The site on DNA polymerase III subunit epsilon posed a problem of mixed chemistry. A binder had to accommodate several positively charged lysines and arginines, cover the nonpolar side chains between them, and satisfy nearby polar groups. All structures and binding effects described here were computed, not measured, and may be mistaken.

Target sequence: MKTSFTAIDFETATSHHICSVGIVTFENGEIIDEYHALIKPPNNEYNWHNIKVHGITERHTQNMPSFNEIYPEIKKRIHGKTLVAHNESFDRNVLTKTMRDYSIDYSELNIAEKWVCTMKIYKAKGYKPANLNACCQQNNIQLEHHQALSDARACGKLFLIA

Starting 92-residue minibinder: QFNIEEIAEAMGSPGGVEYLLFVLLELHKDGKISEEQFEELVFDIYGAGFSIEVYEKVVKFLEEVVEQNPELKDLLEDAIENLENRVEYLSQ

In silico complex, binder last:
């Protein structure tokens, strides 16, 4: 039984530049905290294809905090936690590169070097495809795909039933 | 460390990116870069803003490398997944 874990999802504006985060903490099979924030990426710059996927634009983030300003809210929720993500390699690299851009040492989070990956878990179960939408459809989990909080919540639910 | 702007110009074609990946694989095989360093450098390719054609051919190249070298599956599977997702984004 997974007793305590935290699911996380990032949306990116361009490159590894974070424009949205969703963080959902589970304890004893129940959600005990949900956090969502929009984040102003460097220079408020977006790739058009990324906007098409998640719907977040320059207008949405022009008055939002930058990563270094929101980082205390992120750290307080993920510090010392077992992190879970769907395709964790992506979100882990996004986070580590962003922290490096702001000269923040990844080690201060006191979390594992690699996270739990629900995509790999479901591939091992024989799911084909094993993307988040496909996994959610097969397990009747509601998903507002490419919305960071909904994606993180769905990822956590997938881990609970794995 | 590579100068990313010079690399981006040289890698504006599928062949350039494939050559860079071959070099990174050899450096890792020789113990000159760690798995973490390899993963970070390949993620720079994801973020570099190449055309869909470049990413499609790079994915195919890495899949062929894994097919011919099954021991590299664990090293390359995350990179392949992330690059496939970039192709999907660009096809929207």
């Amino acid at each position: 039984m997974k007793t305590s874990f935290t699911a996380i999802d990032f949306e990116t504006a361009t490159s590894h530049h974070i424009c949205s985060v969703g963080i959902v903490t589970f304890e004893n099979g129940e959600i005990i905290d949900e956090y969502h924030a929009l984040i102003k990426p460097p220079n408020n710059e977006y790739n058009w294809h990324n906007i098409k996927v998640h719907g977040i634009t320059e207008r949405h983030t022009q008055n939002m905090p930058s990563f270094n300003e929101i980082y205390p809210e992120i750290k307080k929720r993920i510090h010392g936690k077992t992190l879970v993500a769907h395709n964790e390699s992506f979100d882990r690299n996004v986070l580590t590169k962003t922290m490096r851009d702001y000269s923040i040492d990844y080690s201060e989070l006191n979390i594992a070097e690699k996270w739990v990956c629900t995509m790999k878990i479901y591939k091992a179960k024989g799911y084909k495809p094993a993307n988040l939408n496909a996994c959610c459809q097969q397990n009747n989990i509601q998903l507002e795909h490419h919305q960071a909080l909904s994606d993180a919540r769905a990822c956590g639910k997938l881990f609970l039933i794995a | 460390q590579f100068n990313i702007e010079e690399i981006a110009e040289a890698m504006g074609s599928p062949g350039g990116v494939e050559y860079l990946l071959f070099v990174l694989l050899e450096l890792h095989k020789d113990g000159k870069i760690s798995e973490e360093q390899f993963e970070e450098l390949v993620f720079d390719i994801y973020g570099a803003g190449f055309s869909i054609e470049v990413y499609e051919k790079v994915v195919k190249f890495l899949e062929e490398v894994v097919e011919q070298n099954p021991e590299l599956k664990d090293l390359l599977e995350d990179a392949i997944e992330n690059l496939e997702n970039r192709v999907e984004y660009l096809s929207q």

Binder helices 3 and 5 faced the site. Helix 3 placed Phe43 against target Phe90, Asn93, Val94 and Lys97, amid salt bridges. Helix 5 ran from target Lys120 and Lys123 toward His49 and Val53. Below, residues belong to the binder unless assigned to the target, and the baseline is the best design so far.

## Variant 1

With p.Glu81Asp, predicted affinity increased. The shorter helix 5 side chain still touched target Met119 and paired with Lys123, while Glu40 gained a backbone hydrogen bond with target Lys97. The unchanged local contacts did not explain the gain. This variant became the baseline.

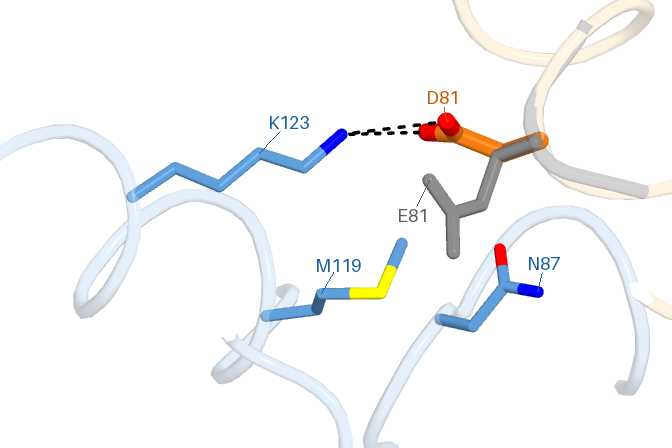
Position 81 in p.Glu81Asp, old side chain gray and new orange, with target Asn87, Met119 and Lys123 in blue. Here and below, any dashes link polar atoms that lie close in one sampled model; the text counts only contacts that most of the models share.

## Variant 2

The combination p.Gly47His/p.Leu90Thr/p.Gln92Tyr was predicted to weaken binding greatly. Gly47 had grazed target Ser15, Leu90 had rested on target His49, and Gln92 had made a backbone hydrogen bond with target Lys52. No reliable binding geometry emerged, leaving the cause unresolved.

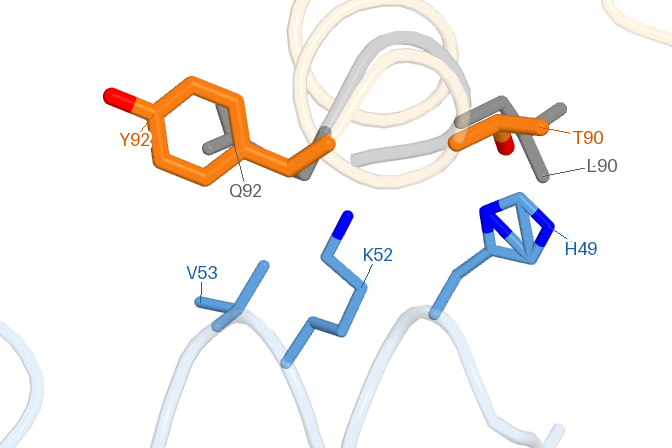
Substitutions p.Leu90Thr/p.Gln92Tyr superimposed on the earlier pose, with target His49, Lys52 and Val53.

## Variant 3

Predicted affinity fell steeply with p.Glu36Asp/p.Glu39Ile/p.Asp81Pro. Asp36 remained near the like-charged target Glu113. Ile39 gave up salt bridges to target Arg92 and Lys114, and Pro81 gave up the one to target Lys123. Proline, lacking a backbone NH, may also have disturbed helix 5.

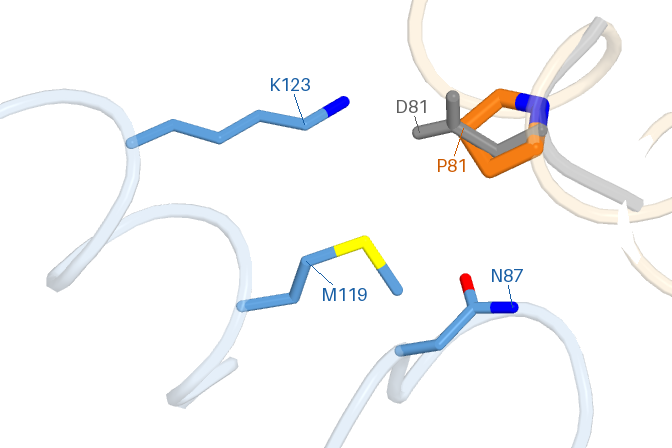
Substitution p.Asp81Pro beside target Asn87, Met119 and Lys123.

## Variant 4

Alone, p.Glu39Asp left predicted affinity essentially unchanged. The shorter acid in helix 3 kept its salt bridge to target Arg92 but traded the one to Lys114 for a hydrogen bond with Asn93, apparently an even exchange. The baseline stood.

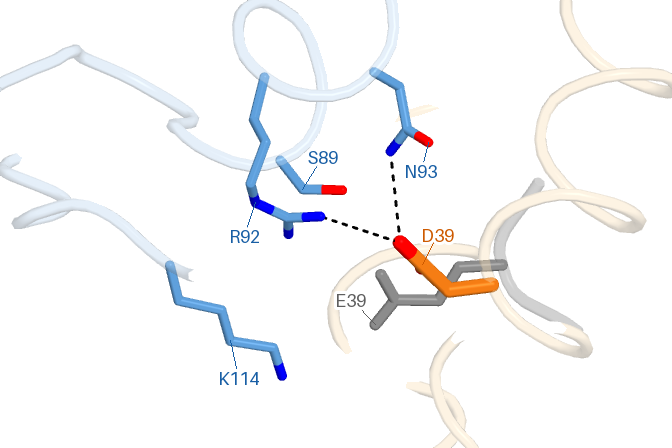
Substitution p.Glu39Asp among target Ser89, Arg92, Asn93 and Lys114.

## Variant 5

For p.Glu77Tyr/p.Tyr89Ile/p.Leu90Gly, the predicted loss of affinity was large. These helix 5 substitutions removed an acid paired with target Lys123, a ring lying on target Asn50 and Val53, and the side chain covering target His49. The binder could not be placed with confidence, so its new contacts were unknown.

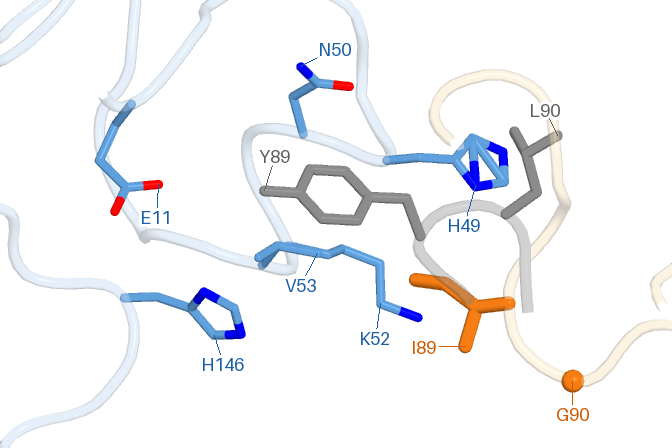
Substitutions p.Tyr89Ile/p.Leu90Gly overlaid on the earlier pose, near target His49, Asn50 and Val53.

## Variant 6

The variant p.Gly47Thr/p.Arg86Ala/p.Tyr89Glu was predicted to bind much more weakly. Alanine could not reproduce the hydrogen bond from Arg86 to target Asn50, and glutamate offered no ring to cover target Val53. Either might have mattered, but the modelled placement was too uncertain to tell.

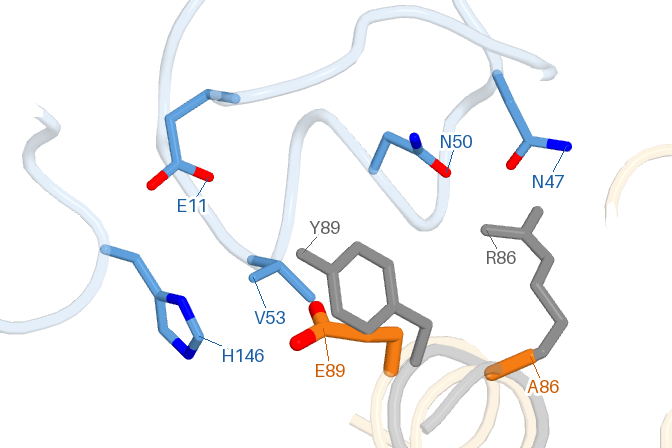
Substitutions p.Arg86Ala/p.Tyr89Glu superimposed on the earlier pose, near target Asn50, Val53 and His146.

## Variant 7

A sharp decrease in predicted affinity followed p.Asp44Tyr/p.Val66Ile/p.Tyr89Glu. Tyr44 forfeited the salt bridge to target Lys97, Glu89 left target Asn50 to lie against Val53 and His146, and position 66 stayed off the interface. The binder shifted, and Glu35 and Glu39 lost their salt bridges too.

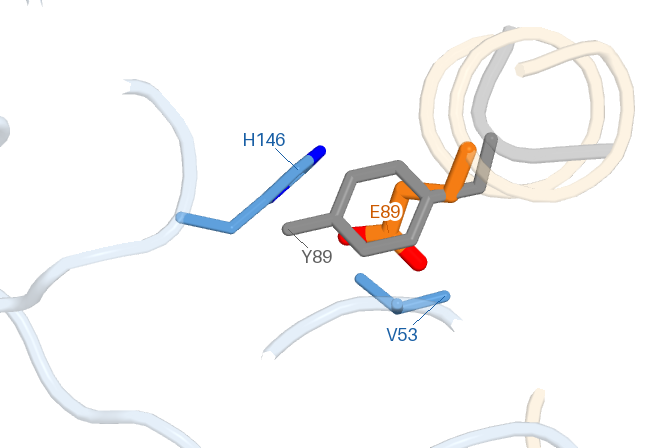
Substitution p.Tyr89Glu beside target Val53 and His146, with the old binder overlaid on the new pose.

## Variant 8

Together, p.Glu36Leu/p.Glu39Asp/p.Asn85Leu were predicted to strengthen binding. Leu36 removed a negative charge beside target Glu113 and nestled against it and Lys114. Leu85 reached target Phe90, where asparagine had made no lasting contact. Asp39 kept target Arg92 and hydrogen-bonded to Ser89 and Asn93. Since Asp39 alone had made little difference, one or both leucines probably helped. All three substitutions entered the baseline.

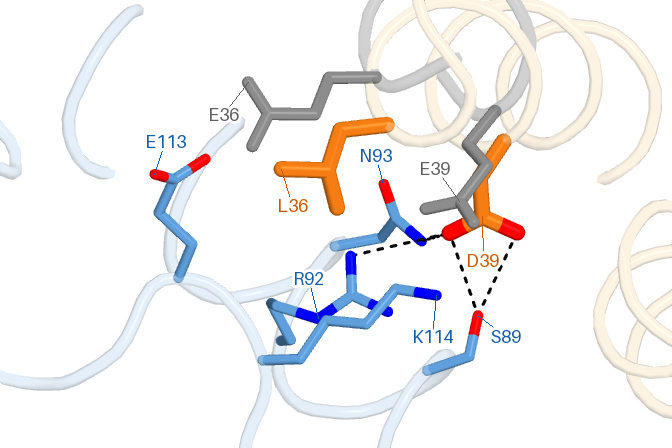
Substitutions p.Glu36Leu/p.Glu39Asp with target Ser89, Arg92, Asn93, Glu113 and Lys114.

## Variant 9

Removing one hydroxyl through p.Tyr89Phe greatly decreased predicted affinity. The ring still lay on target Asn50 and Val53 and added contacts with His49, but Arg86 lost its hydrogen bond to target Asn50 and Glu77 its salt bridge to target Lys123. The hydroxyl may have helped seat helix 5, although no specific partner for it was identified.

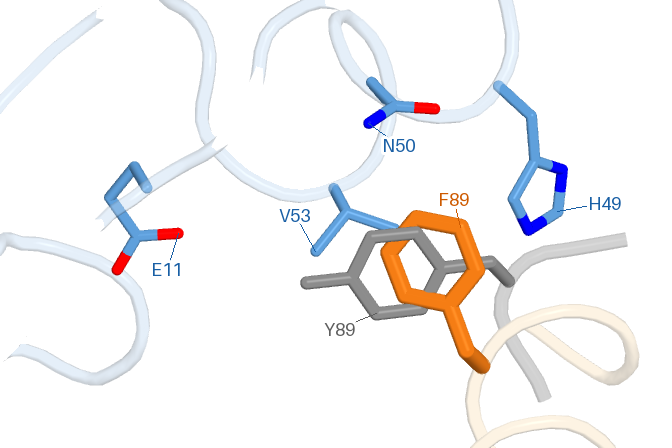
Substitution p.Tyr89Phe with target Glu11, His49, Asn50 and Val53.

## Variant 10

The single substitution p.Arg86Tyr was predicted to weaken binding substantially. Arginine had hydrogen-bonded to target Asn50, whereas tyrosine found no stable partner, and Phe43 lost touch with target Val94. A long, flexible donor seemed to suit this position better than a rigid ring.

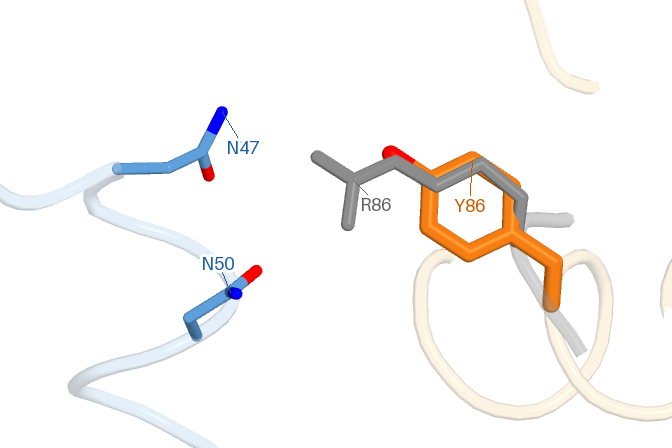
Substitution p.Arg86Tyr near target Asn47 and Asn50.

## Variant 11

Predicted affinity decreased with p.Glu18Ile/p.Glu35Asp/p.Gly47Thr. Position 18 remained outside the interface, and Thr47 settled against target Ser15. Asp35, however, lost the salt bridge to target Lys114, perhaps for lack of reach, while Asn82 and Leu85 withdrew from target Phe90.

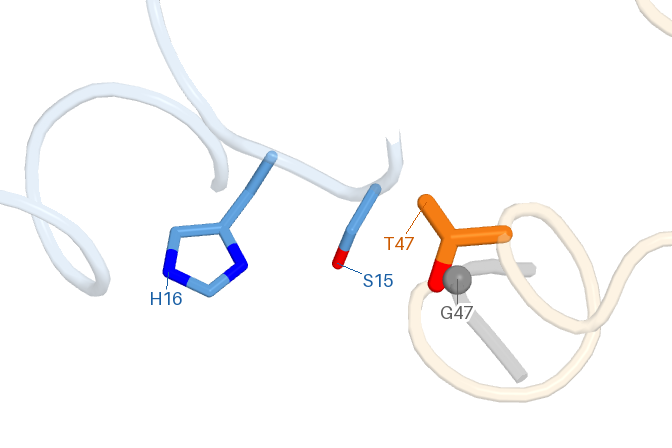
Substitution p.Gly47Thr beside target Ser15 and His16.

## Variant 12

With p.Asp39Tyr/p.Phe43Met/p.Leu85Glu, predicted affinity dropped severely. Tyr39 could not form the salt bridge to target Arg92. Met43 retained only target Phe90 from the patch that phenylalanine had covered, and Glu85 left that ring for target Asn131 and His145. The binder moved, plausibly because its nonpolar and ionic anchors were disturbed together.

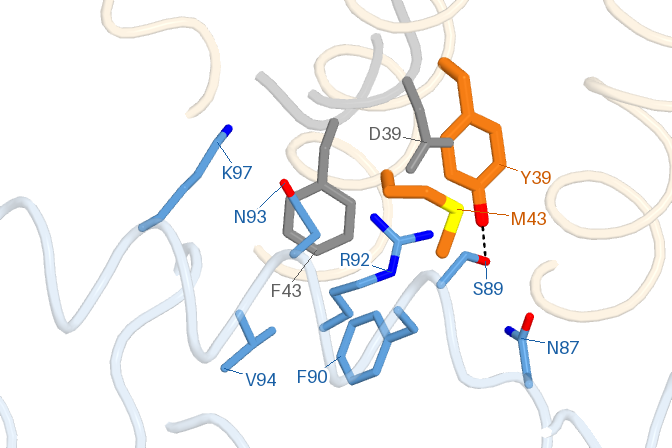
Substitutions p.Asp39Tyr/p.Phe43Met with target Ser89, Phe90, Arg92, Asn93, Val94 and Lys97.

## Variant 13

Binding was predicted to weaken with p.Glu35Gly/p.Asp39Glu/p.Glu77Gln. Glu39 preserved the contacts of aspartate, but Gly35 and Gln77 abolished salt bridges to target Lys114 and Lys123, respectively. Those lost charge pairs were the likelier cause, though they were not tested separately.

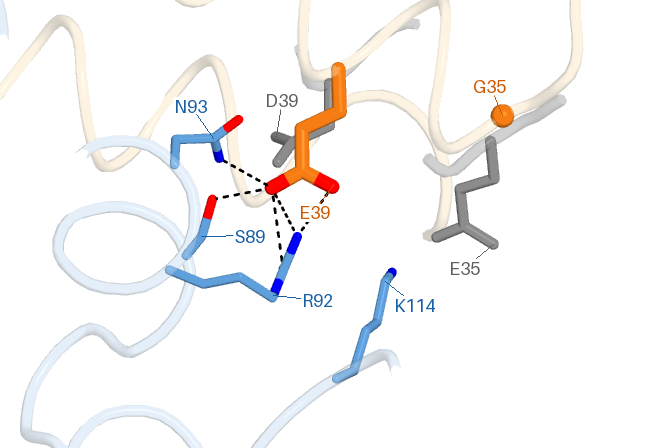
Substitutions p.Glu35Gly/p.Asp39Glu near target Ser89, Arg92, Asn93 and Lys114.

## Variant 14

The substitution p.Asp81Asn had no appreciable effect on predicted affinity. The amide stayed against target Met119 and replaced the salt bridge to Lys123 with a hydrogen bond, suggesting that a short polar group sufficed without a charge. The baseline kept aspartate.

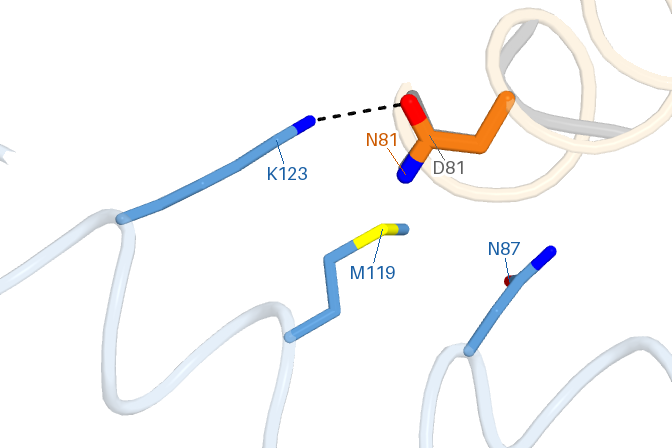
Substitution p.Asp81Asn with target Asn87, Met119 and Lys123.

## Variant 15

Predicted affinity increased with p.Val23Ile/p.Tyr46Arg/p.Gly47Thr. In helix 3, Arg46 maintained tyrosine's packing on target Phe90 and added a hydrogen bond to Asn87, as suits a long chain with a polar tip. Thr47 leaned on target Ser15, which glycine had only brushed, and Glu40 gained a salt bridge to target Lys97. Ile23 stayed off the interface. Thr47 had also appeared in variants predicted to bind more weakly, and no substitution could be credited individually. This became the baseline.

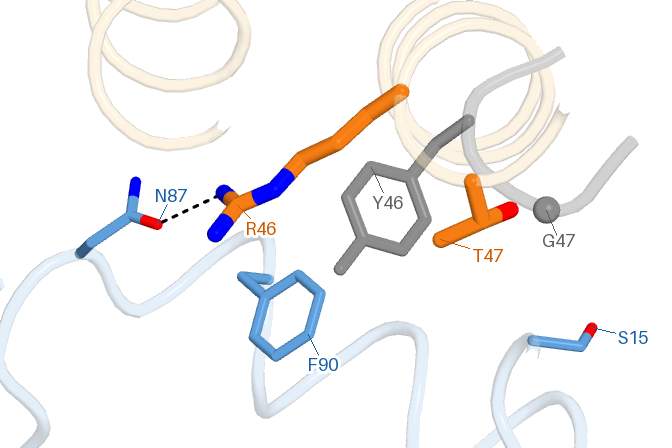
Substitutions p.Tyr46Arg/p.Gly47Thr with target Ser15, Asn87 and Phe90.

## Variant 16

The combination p.Asp39Pro/p.Glu40Gln/p.Asp81Tyr was predicted to weaken binding drastically. It removed the salt bridges these positions had made with target Arg92, Lys114, Lys97, Arg100 and Lys123. Tyr81 packed against target Asn87, Met119 and Asn131, apparently without compensating, and Pro39 may have distorted helix 3.

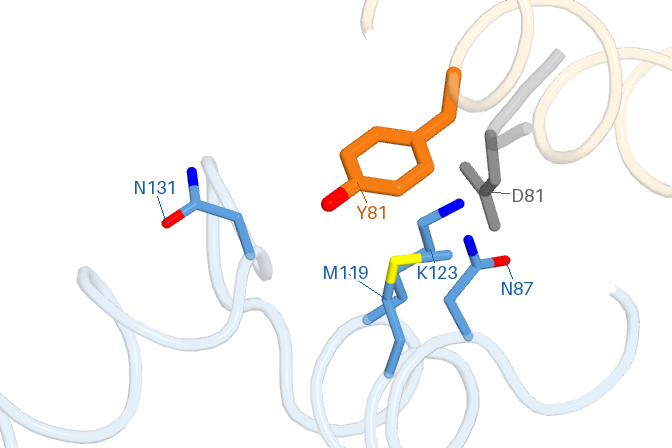
Substitution p.Asp81Tyr among target Asn87, Met119, Lys123 and Asn131.

## Variant 17

For p.Phe43Leu/p.Glu77Gln/p.Leu90Val, predicted affinity decreased. Leu43 still met target Phe90, Asn93 and Val94 but no longer reached His16 or Lys97. Gln77 gave up the salt bridge to target Lys123, while Val90 kept contact with target His49. Reduced coverage and the lost charge could both have contributed.

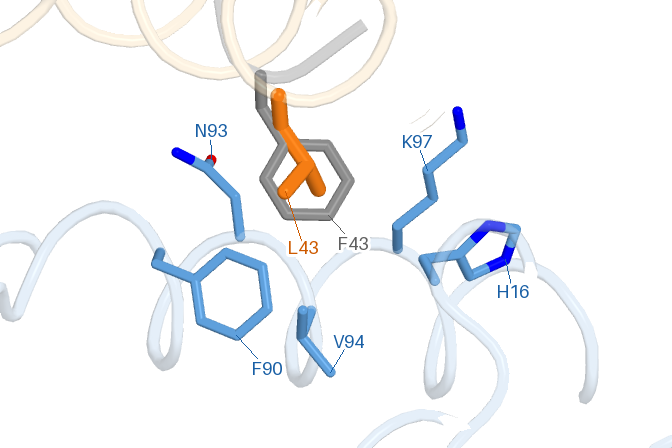
Substitution p.Phe43Leu with target His16, Phe90, Asn93, Val94 and Lys97.

## What the site favored

Variant 15 was best overall, with a confidently modelled interface and far higher predicted affinity than the start. It carried p.Val23Ile/p.Glu36Leu/p.Glu39Asp/p.Tyr46Arg/p.Gly47Thr/p.Glu81Asp/p.Asn85Leu.

Final sequence: QFNIEEIAEAMGSPGGVEYLLFILLELHKDGKISELQFDELVFDIRTAGFSIEVYEKVVKFLEEVVEQNPELKDLLEDAIDNLELRVEYLSQ

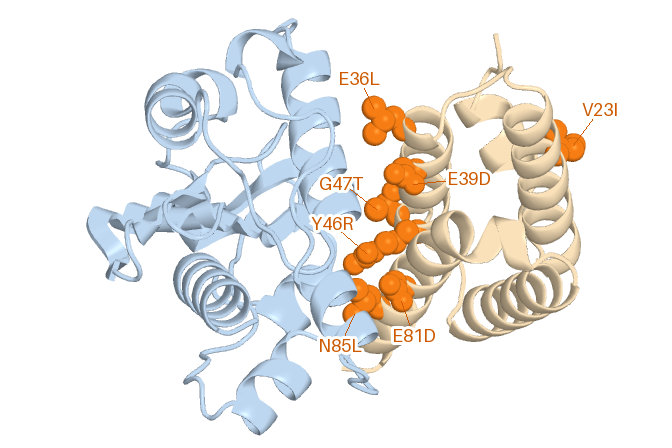
The final complex, target pale blue and binder pale orange, with side chains that differ from the start as orange spheres.

The predictions favored a nonpolar center ringed by acids. Phe43 covered the patch around target Phe90 and Val94, flanked by Arg46 and Thr47. Acids at binder positions 35, 39, 40, 44, 77 and 78 met the target's lysines and arginines. Leu36 lay beside target Glu113, and Leu85 ended against target Asn87 and Met119. Most of these preferences rested on combined substitutions.

Single substitutions gave firmer guidance. Position 39 accepted either acid, and position 81 favored the short aspartate or asparagine. Position 89 needed tyrosine rather than phenylalanine against target Asn50 and Val53. Position 86 preferred arginine to tyrosine, although its hydrogen bond to target Asn50 was absent from the final model. The predictions argued against replacing Tyr89 or Arg86, shrinking Phe43, putting proline in the contact helices, or removing several salt bridges at once.